Side-chain replacements in a minibinder against a bacterial tail protein

The target was a bacterial tail protein, or possibly one domain of it: MELKDSAAAPVGTLRVQVFRDGRLIDEFEDKNLIVNGARDAHARLIGGDGGGKIITKIGFGTGSTVASPNDTGLSGAYEKNIGARTYPATGQVRFAWTLATSEANGKAIREFGLICSDGTLYSRKVRGVIEKESDISLSGTWTISF

The starting binder had 70 residues: SEARRRQIAREIESLVANVKENIRAGELNHAQVFLDVMKEDFAGVTGELKELHDRYAAELERMLAEARAQ

Structure prediction before any mutation:
Amino acid sequence: MELKDSAAAPVGTLRVQVFRDGRLIDEFEDKNLIVNGARDAHARLIGGDGGGKIITKIGFGTGSTVASPNDTGLSGAYEKNIGARTYPATGQVRFAWTLATSEANGKAIREFGLICSDGTLYSRKVRGVIEKESDISLSGTWTISF
Amino acid sequence: SEARRRQIAREIESLVANVKENIRAGELNHAQVFLDVMKEDFAGVTGELKELHDRYAAELERMLAEARAQ
Repeated sequence: MELKDSAAAPVGTLRVQVFRDGRLIDEFEDKNLIVNGARDAHARLIGGDGGGKIITKIGFGTGSTVASPNDTGLSGAYEKNIGARTYPATGQVRFAWTLATSEANGKAIREFGLICSDGTLYSRKVRGVIEKESDISLSGTWTISF
Repeated sequence: SEARRRQIAREIESLVANVKENIRAGELNHAQVFLDVMKEDFAGVTGELKELHDRYAAELERMLAEARAQ
């Protein structure tokens, strides 16, 4: 008998498209780690005291450490407001985001994060480097499923 | 309910605005991501919301196709 309800934990899914000179050169979809700060954010939001705990930004950072529940931030991150949010199914929120050719140039992007309005890290995904240059743009979605 | 219908309409309109803003900025791949999200996430709307959604989707597809032809 399973004594834990591990299926109750939220799941994050990050989809990324990478373009060079307007042409798709890479695309991936990966699960990510929802960090411990997200647990506090949930509690405050449903308790009515979550004024800074709304996810409002995506971050593109340079840190390469293995993702840990105790992570509290990204390294050297370029942060950008989420472009749109939708609720495609019960218990799901999807954040659509972009990173323009004019943004974050010179950054060796190794990690992505969803970030609350007060700076709280909600989730983090670490992967291989994307060398951001002016001919590169990114777009995608990040979906949290409860 | 009416409140839920209004919320969904606002979500659709936010995506529409993002598509148009990105087309105006010449960021056609970014415009495409917002249009794809709109079509995927609201494929199941009905009634007045479906009419609103379908009208916007057709408009945006035309605008994006025109921008790409340039």

The site lay on the target's strands around G83 to T86, R94 to T98 and L138 to G140, and on neighbouring loops. The binder's first helix met it through E11, L15 and N18, and its second through residues from N29 to F42. The effects on binding described here may be plausible, but both they and the structures were computed rather than measured. Each replacement was made in the working design, the best up to that point, and judged against it.

The first design, F34Y in the second helix, left the modelled interface about as good as before. Tyrosine lay against target G83, A84, A96 and T98 just as phenylalanine had, although binder V33 lost touch with target G140. The added hydroxyl seemed to be tolerated without contributing anything, and F34 stayed.

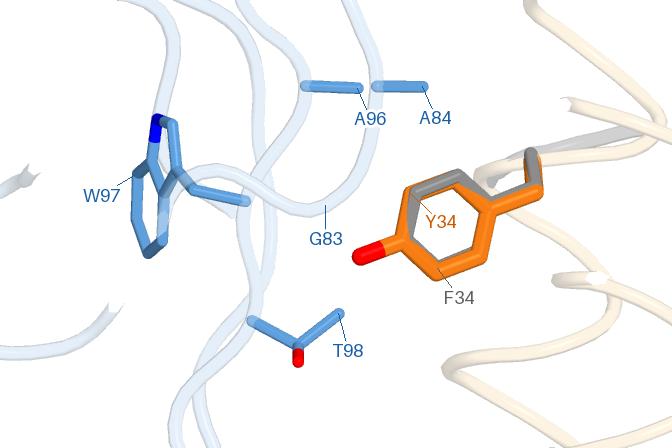
F34Y near target G83, A84, A96 and T98, with the old side chain in gray, the new one in orange and target residues in blue. Throughout, dashed lines are the polar contacts of just the one model drawn; the description keeps to bonds found in a majority of the models.

E11F, in the first helix, was expected to hurt. The glutamate had rested against target Y87, whereas phenylalanine found no lasting partner. Two aromatic rings can stack, but only if the backbone positions them suitably, which it apparently did not here. E11 was retained.

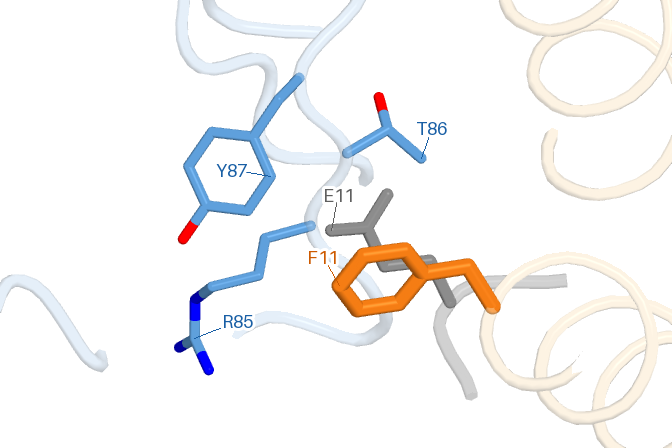
E11F beside target R85, T86 and Y87.

With L15A, one turn along that helix, the design was expected to be a much weaker binder and was dropped. Leucine had covered target A84 and T86, and the alanine variant could not be placed reliably on the target. A lone methyl group probably left too little nonpolar surface to seat the helix against this strand.

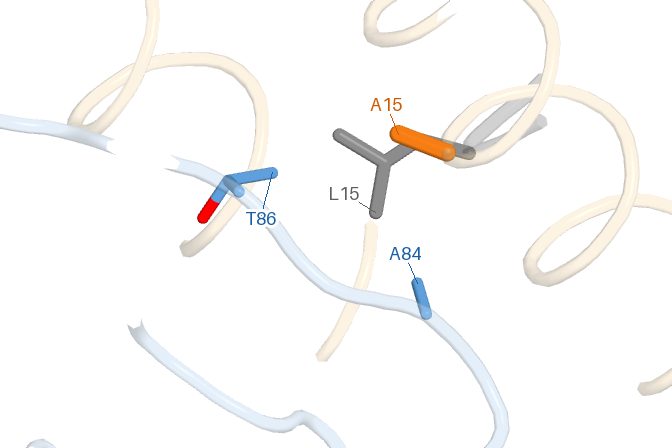
L15A with target A84 and T86.

The modelled interface deteriorated with S14R, also in the first helix, so serine stayed. Neither residue made a persistent contact with the target. The losses appeared on the other helix, where binder V33 parted from target G140 and binder F34 from target A84. That suggested an indirect shift in the fit, though the contacts did not reveal its cause.

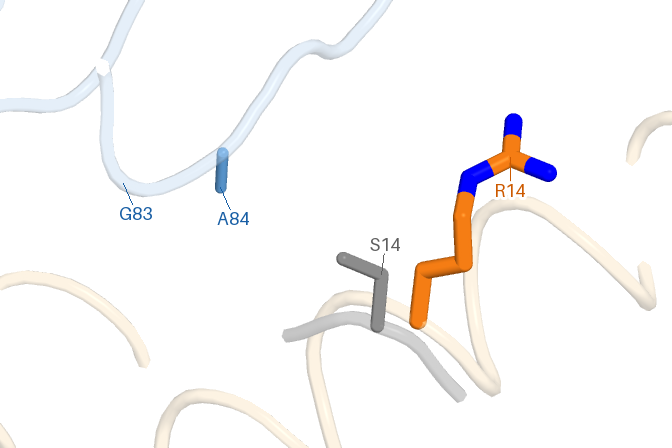
S14R near target G83 and A84.

V33F, in the second helix, was expected to give a stronger binder. Valine had reached only target S139 and G140; the ring kept both and extended to A96, T98 and T141. Binder V37 also met target A96, while binder E40 lost its salt bridge to target R15. Broader coverage of the strands plausibly outweighed that loss, and this became the working design.

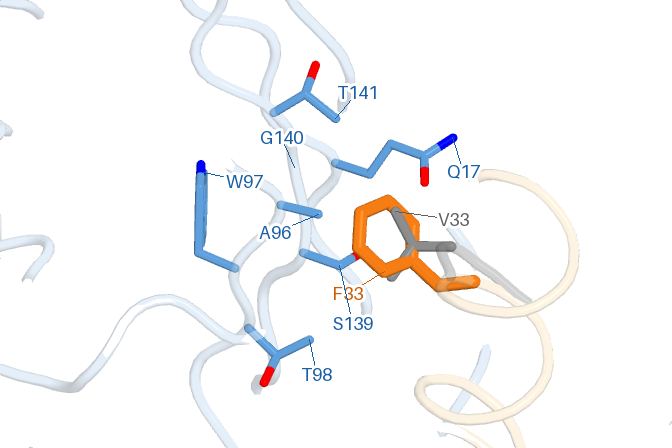
V33F among target A96, T98, S139, G140 and T141.

Adding a hydroxyl to that ring, F33Y, made the modelled interface deteriorate sharply. Where phenylalanine had spanned target A96, T98 and S139 to T141, tyrosine yielded no dependable binding arrangement. The hydroxyl may have lacked room or a hydrogen-bond partner, in contrast to the same addition at binder position 34. The working design kept F33.

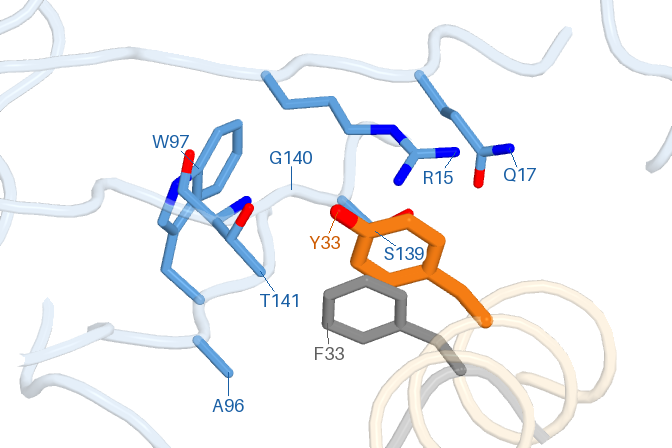
F33Y with target R15, Q17, A96 and S139 to T141.

N18I, in the first helix, was expected to weaken binding and was set aside. Isoleucine still touched target G83 but could not reproduce asparagine's hydrogen bond to its backbone. Binder F33 also drew away from target A96 and T98, and binder F34 from target A84. Glycine leaves its backbone accessible, which may explain the preference for a polar partner.

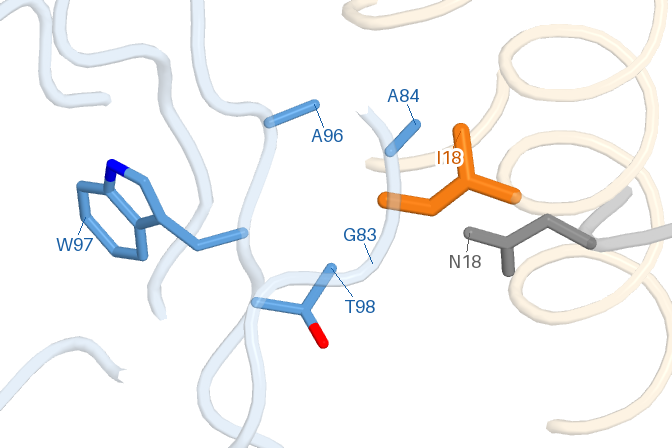
N18I near target G83, A84 and A96 to T98.

The modelled interface improved with H30N, early in the second helix. Histidine had touched target T98 and A100 and hydrogen-bonded to the L138 backbone; asparagine kept only the T98 contact. Binder N18 now settled against target G83, and binder E27 against target T101, although binder F33 lost target A96 and T98, and binder F34 lost target A84. The local contacts did not explain the gain, but the smaller residue may have let the binder's loop approach. N30 was carried forward with F33.

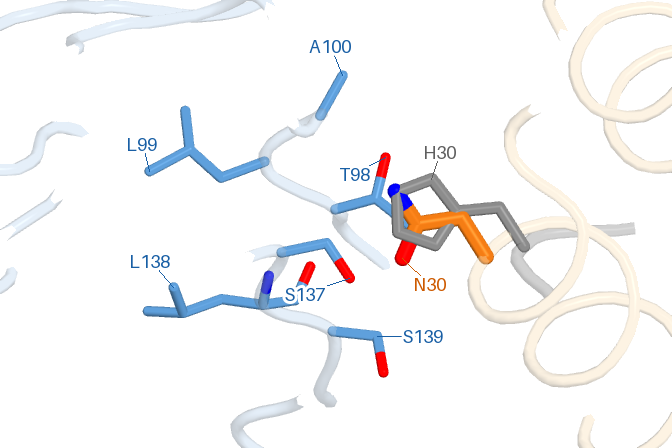
H30N among target T98 to A100 and S137 to S139.

E11Q was expected to make little difference. Glutamine leaned on target Y87 as glutamate had, suggesting that the shape of this first-helix side chain mattered more than its charge. The working design was unchanged.

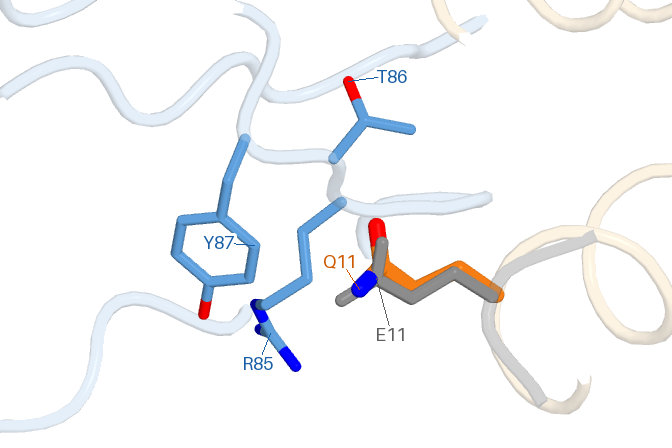
E11Q alongside target R85, T86 and Y87.

With E40M, late in the second helix, the modelled interface held level, and glutamate stayed. By then E40 only grazed target R15 and R94, and methionine only grazed R94. Removing the charge probably cost little because it was not engaged in a firm salt bridge.

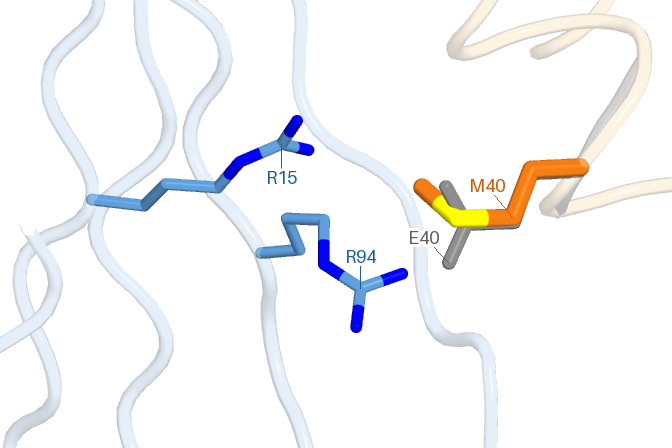
E40M near target R15 and R94.

L15A, now made alongside N30 and F33, was again expected to hurt badly. Leucine's contact with target A84 vanished, and alanine formed none in its place. Binder F33, F34 and V37 picked up target Q17, W97 and T141, respectively, while binder E27, F34 and V37 lost target T101, G83 and A96. Such scattered changes suggested that L15 helped set the orientation of the whole binder, and it was retained.

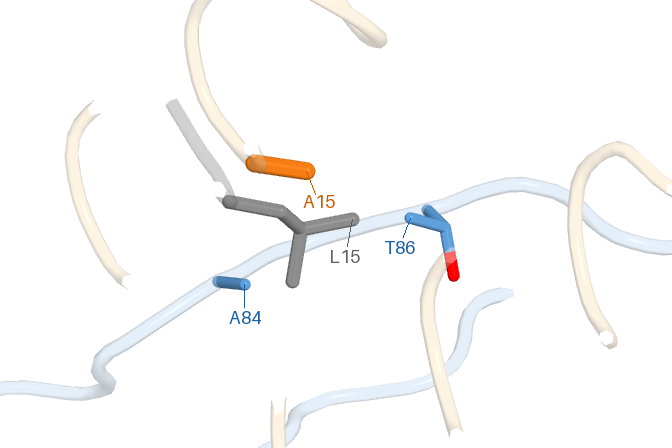
L15A shown against target A84 and T86.

The design carrying F33N was expected to be a stronger binder. Asparagine gave up the ring's contact with target T141 but stayed against S139 and G140, and it hydrogen-bonded to the backbones of W97 and G140. An amide can both donate and accept, which probably suited a position between these strands. Binder N29 regained a hydrogen bond to the target G22 backbone and binder F34 returned to target A84, while binder V37 left target A96. The working design now carried H30N and N33.

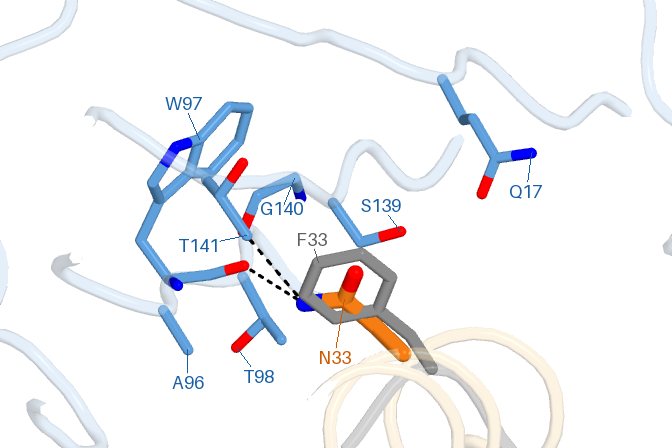
F33N among target W97, S139, G140 and T141.

E27F, in the loop between the binder's helices, was expected to hurt severely and was discarded. In the working design, glutamate lay against target A100 and T101 and hydrogen-bonded to both the backbone and side chain of T101. With phenylalanine, no trustworthy placement emerged. A rigid, bulky ring may have fitted this loop poorly, but this design alone could not separate that from the loss of hydrogen bonds.

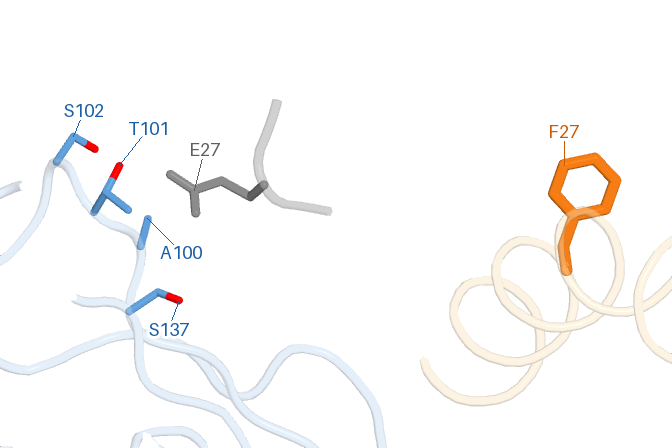
E27F laid onto the earlier design's pose, near target A100, T101 and S102.

D41S, late in the second helix, made the modelled interface deteriorate. Aspartate had hydrogen-bonded to target T86, touched T86, P88 and R94, and formed a salt bridge with R94. Serine preserved only the interactions with T86. Binder E40 took over the pairing with target R94, and binder V37 reached target A96, but these apparently did not compensate. D41 remained.

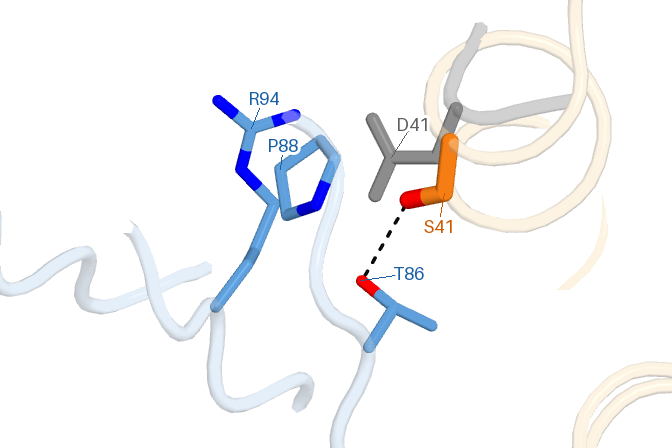
D41S beside target T86, P88 and R94.

N33I was expected neither to help nor to hurt, so N33 was kept. Isoleucine stayed against target S139 and G140 without the backbone hydrogen bonds to W97 and G140, while binder N30 gained one to the target L99 backbone. The bonds made by N33 therefore seemed dispensable, perhaps offset by nonpolar packing and the new bond nearby.

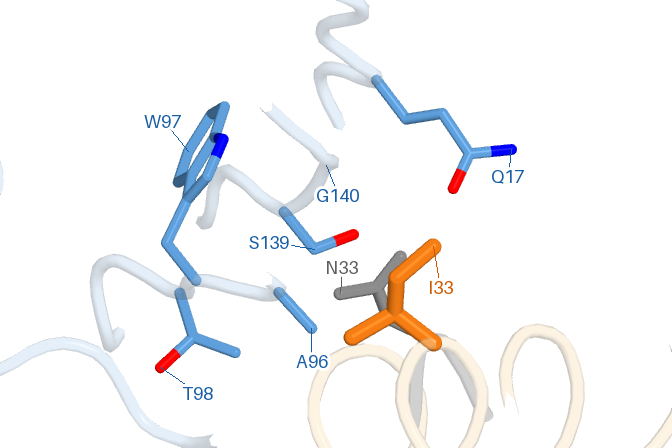
N33I with target W97, T98, S139 and G140.

The modelled interface was essentially unchanged in quality by S14K, which was not adopted. Serine had only brushed target G83 and A84. Lysine rested on target A84 as binder F34 lost it, possibly an even trade, and binder E40 paired with target R94. Positive charge alone thus seemed an unlikely explanation for the earlier S14R result, though the working design had changed since.

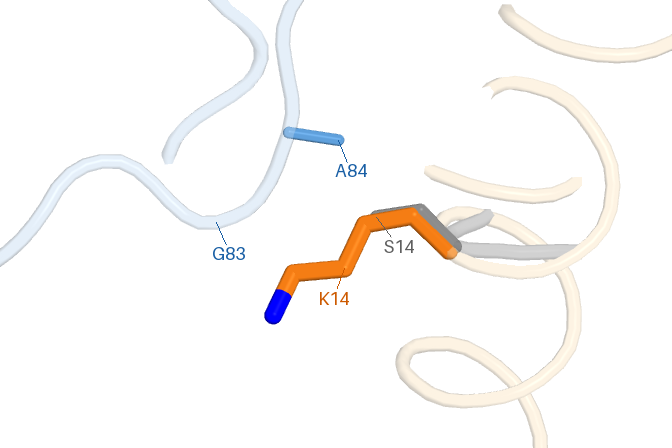
S14K beside target G83 and A84.

With E40F, the design was expected to bind about as well as before, and E40 stayed. Glutamate had no consistent target partner in the working design, and the ring merely skimmed target R94. As with methionine, the position appeared too peripheral for added nonpolar bulk to matter.

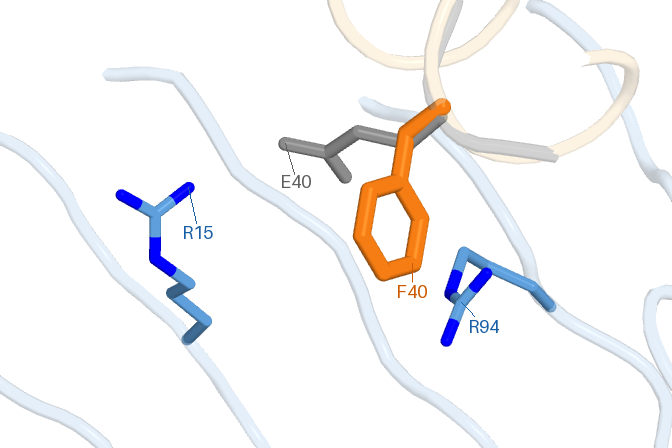
E40F near target R15 and R94.

E27M left the modelled interface on a par with the working design, which kept glutamate. Methionine preserved the packing against target A100 and T101 but made neither hydrogen bond to T101. This pointed to shape or rigidity as the likelier problem with phenylalanine, since a flexible side chain served in this loop with or without a charge.

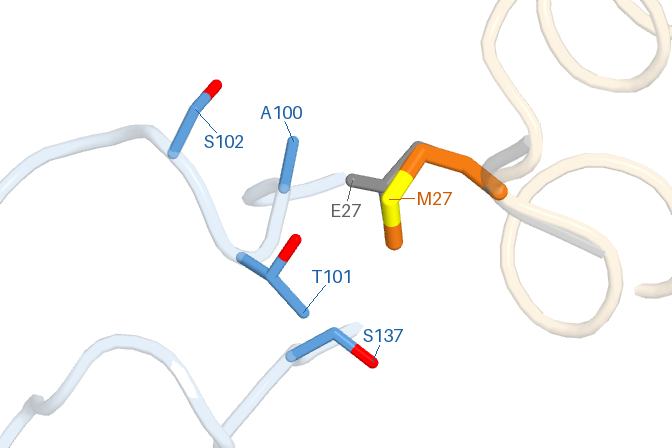
E27M alongside target A100, T101 and S102.

Reversing a charge with D41K was expected to produce a far weaker binder. Lysine still touched target T86 and hydrogen-bonded to the R85 backbone, but lost the T86 hydrogen bond and all contact with P88 and R94. Along the first helix, binder E11 left target Y87, binder L15 left target A84, and binder N18 lost its bond to target G83. New contacts from binder N33, V37 and E40 to target S139, A84 and R94, respectively, did not make up for this. Repulsion from target R94 may have displaced the binder, and the replacement was rejected.

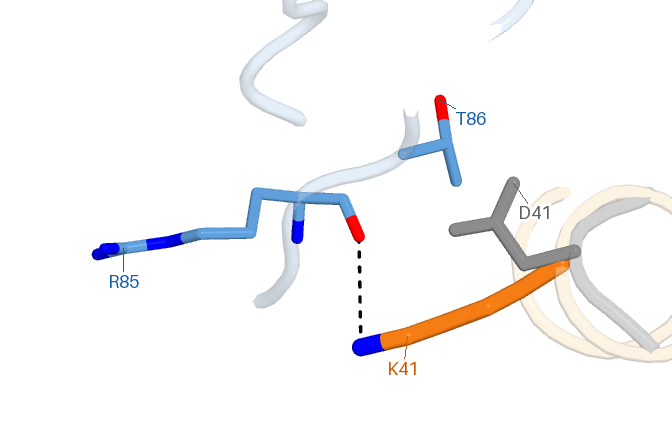
D41K near target R85 and T86, with the old binder laid onto the new pose.

The best design overall differed from the start by H30N and V33N, the latter reached by way of phenylalanine. It was expected to be a much stronger binder than the starting design, and its interface was modelled with confidence.

Its sequence was: SEARRRQIAREIESLVANVKENIRAGELNNAQNFLDVMKEDFAGVTGELKELHDRYAAELERMLAEARAQ

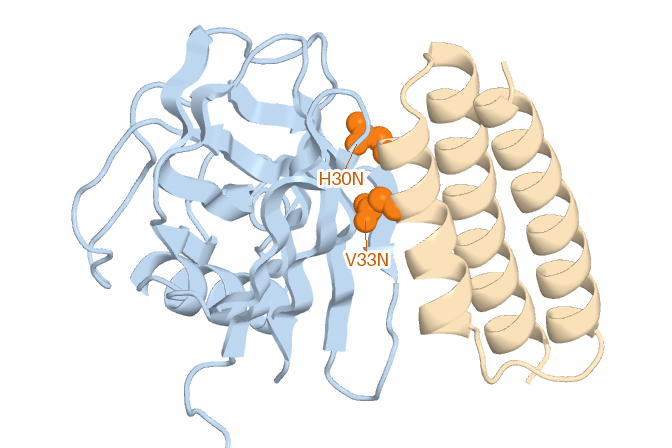
The whole final complex, with the target in pale blue, the binder in pale orange and the side chains that differ from the start as orange spheres.

Taken together, the predictions favored a substantial nonpolar side chain at binder position 15, leucine against target A84, and an acidic one at position 41, aspartate engaging target T86 and R94. They preferred asparagine to isoleucine at binder position 18, facing the target G83 backbone, and to histidine at position 30, beside target T98. Either phenylalanine or tyrosine served at binder position 34, over target G83, A84, A96 and T98. Binder position 33, against target S139 and G140, did best with medium-sized asparagine or isoleucine, suggesting that fit counted for more than polarity.

The predictions also favored flexible side chains facing the target's loops: glutamate or glutamine at binder position 11 for target Y87, and glutamate or methionine at binder position 27 for target A100 and T101. Binder position 40 was indifferent to the replacements tried. The binder residues most strongly disfavored were alanine at 15, phenylalanine at 27, tyrosine at 33 and lysine at 41, with smaller predicted costs for phenylalanine at 11, arginine at 14, isoleucine at 18 and serine at 41.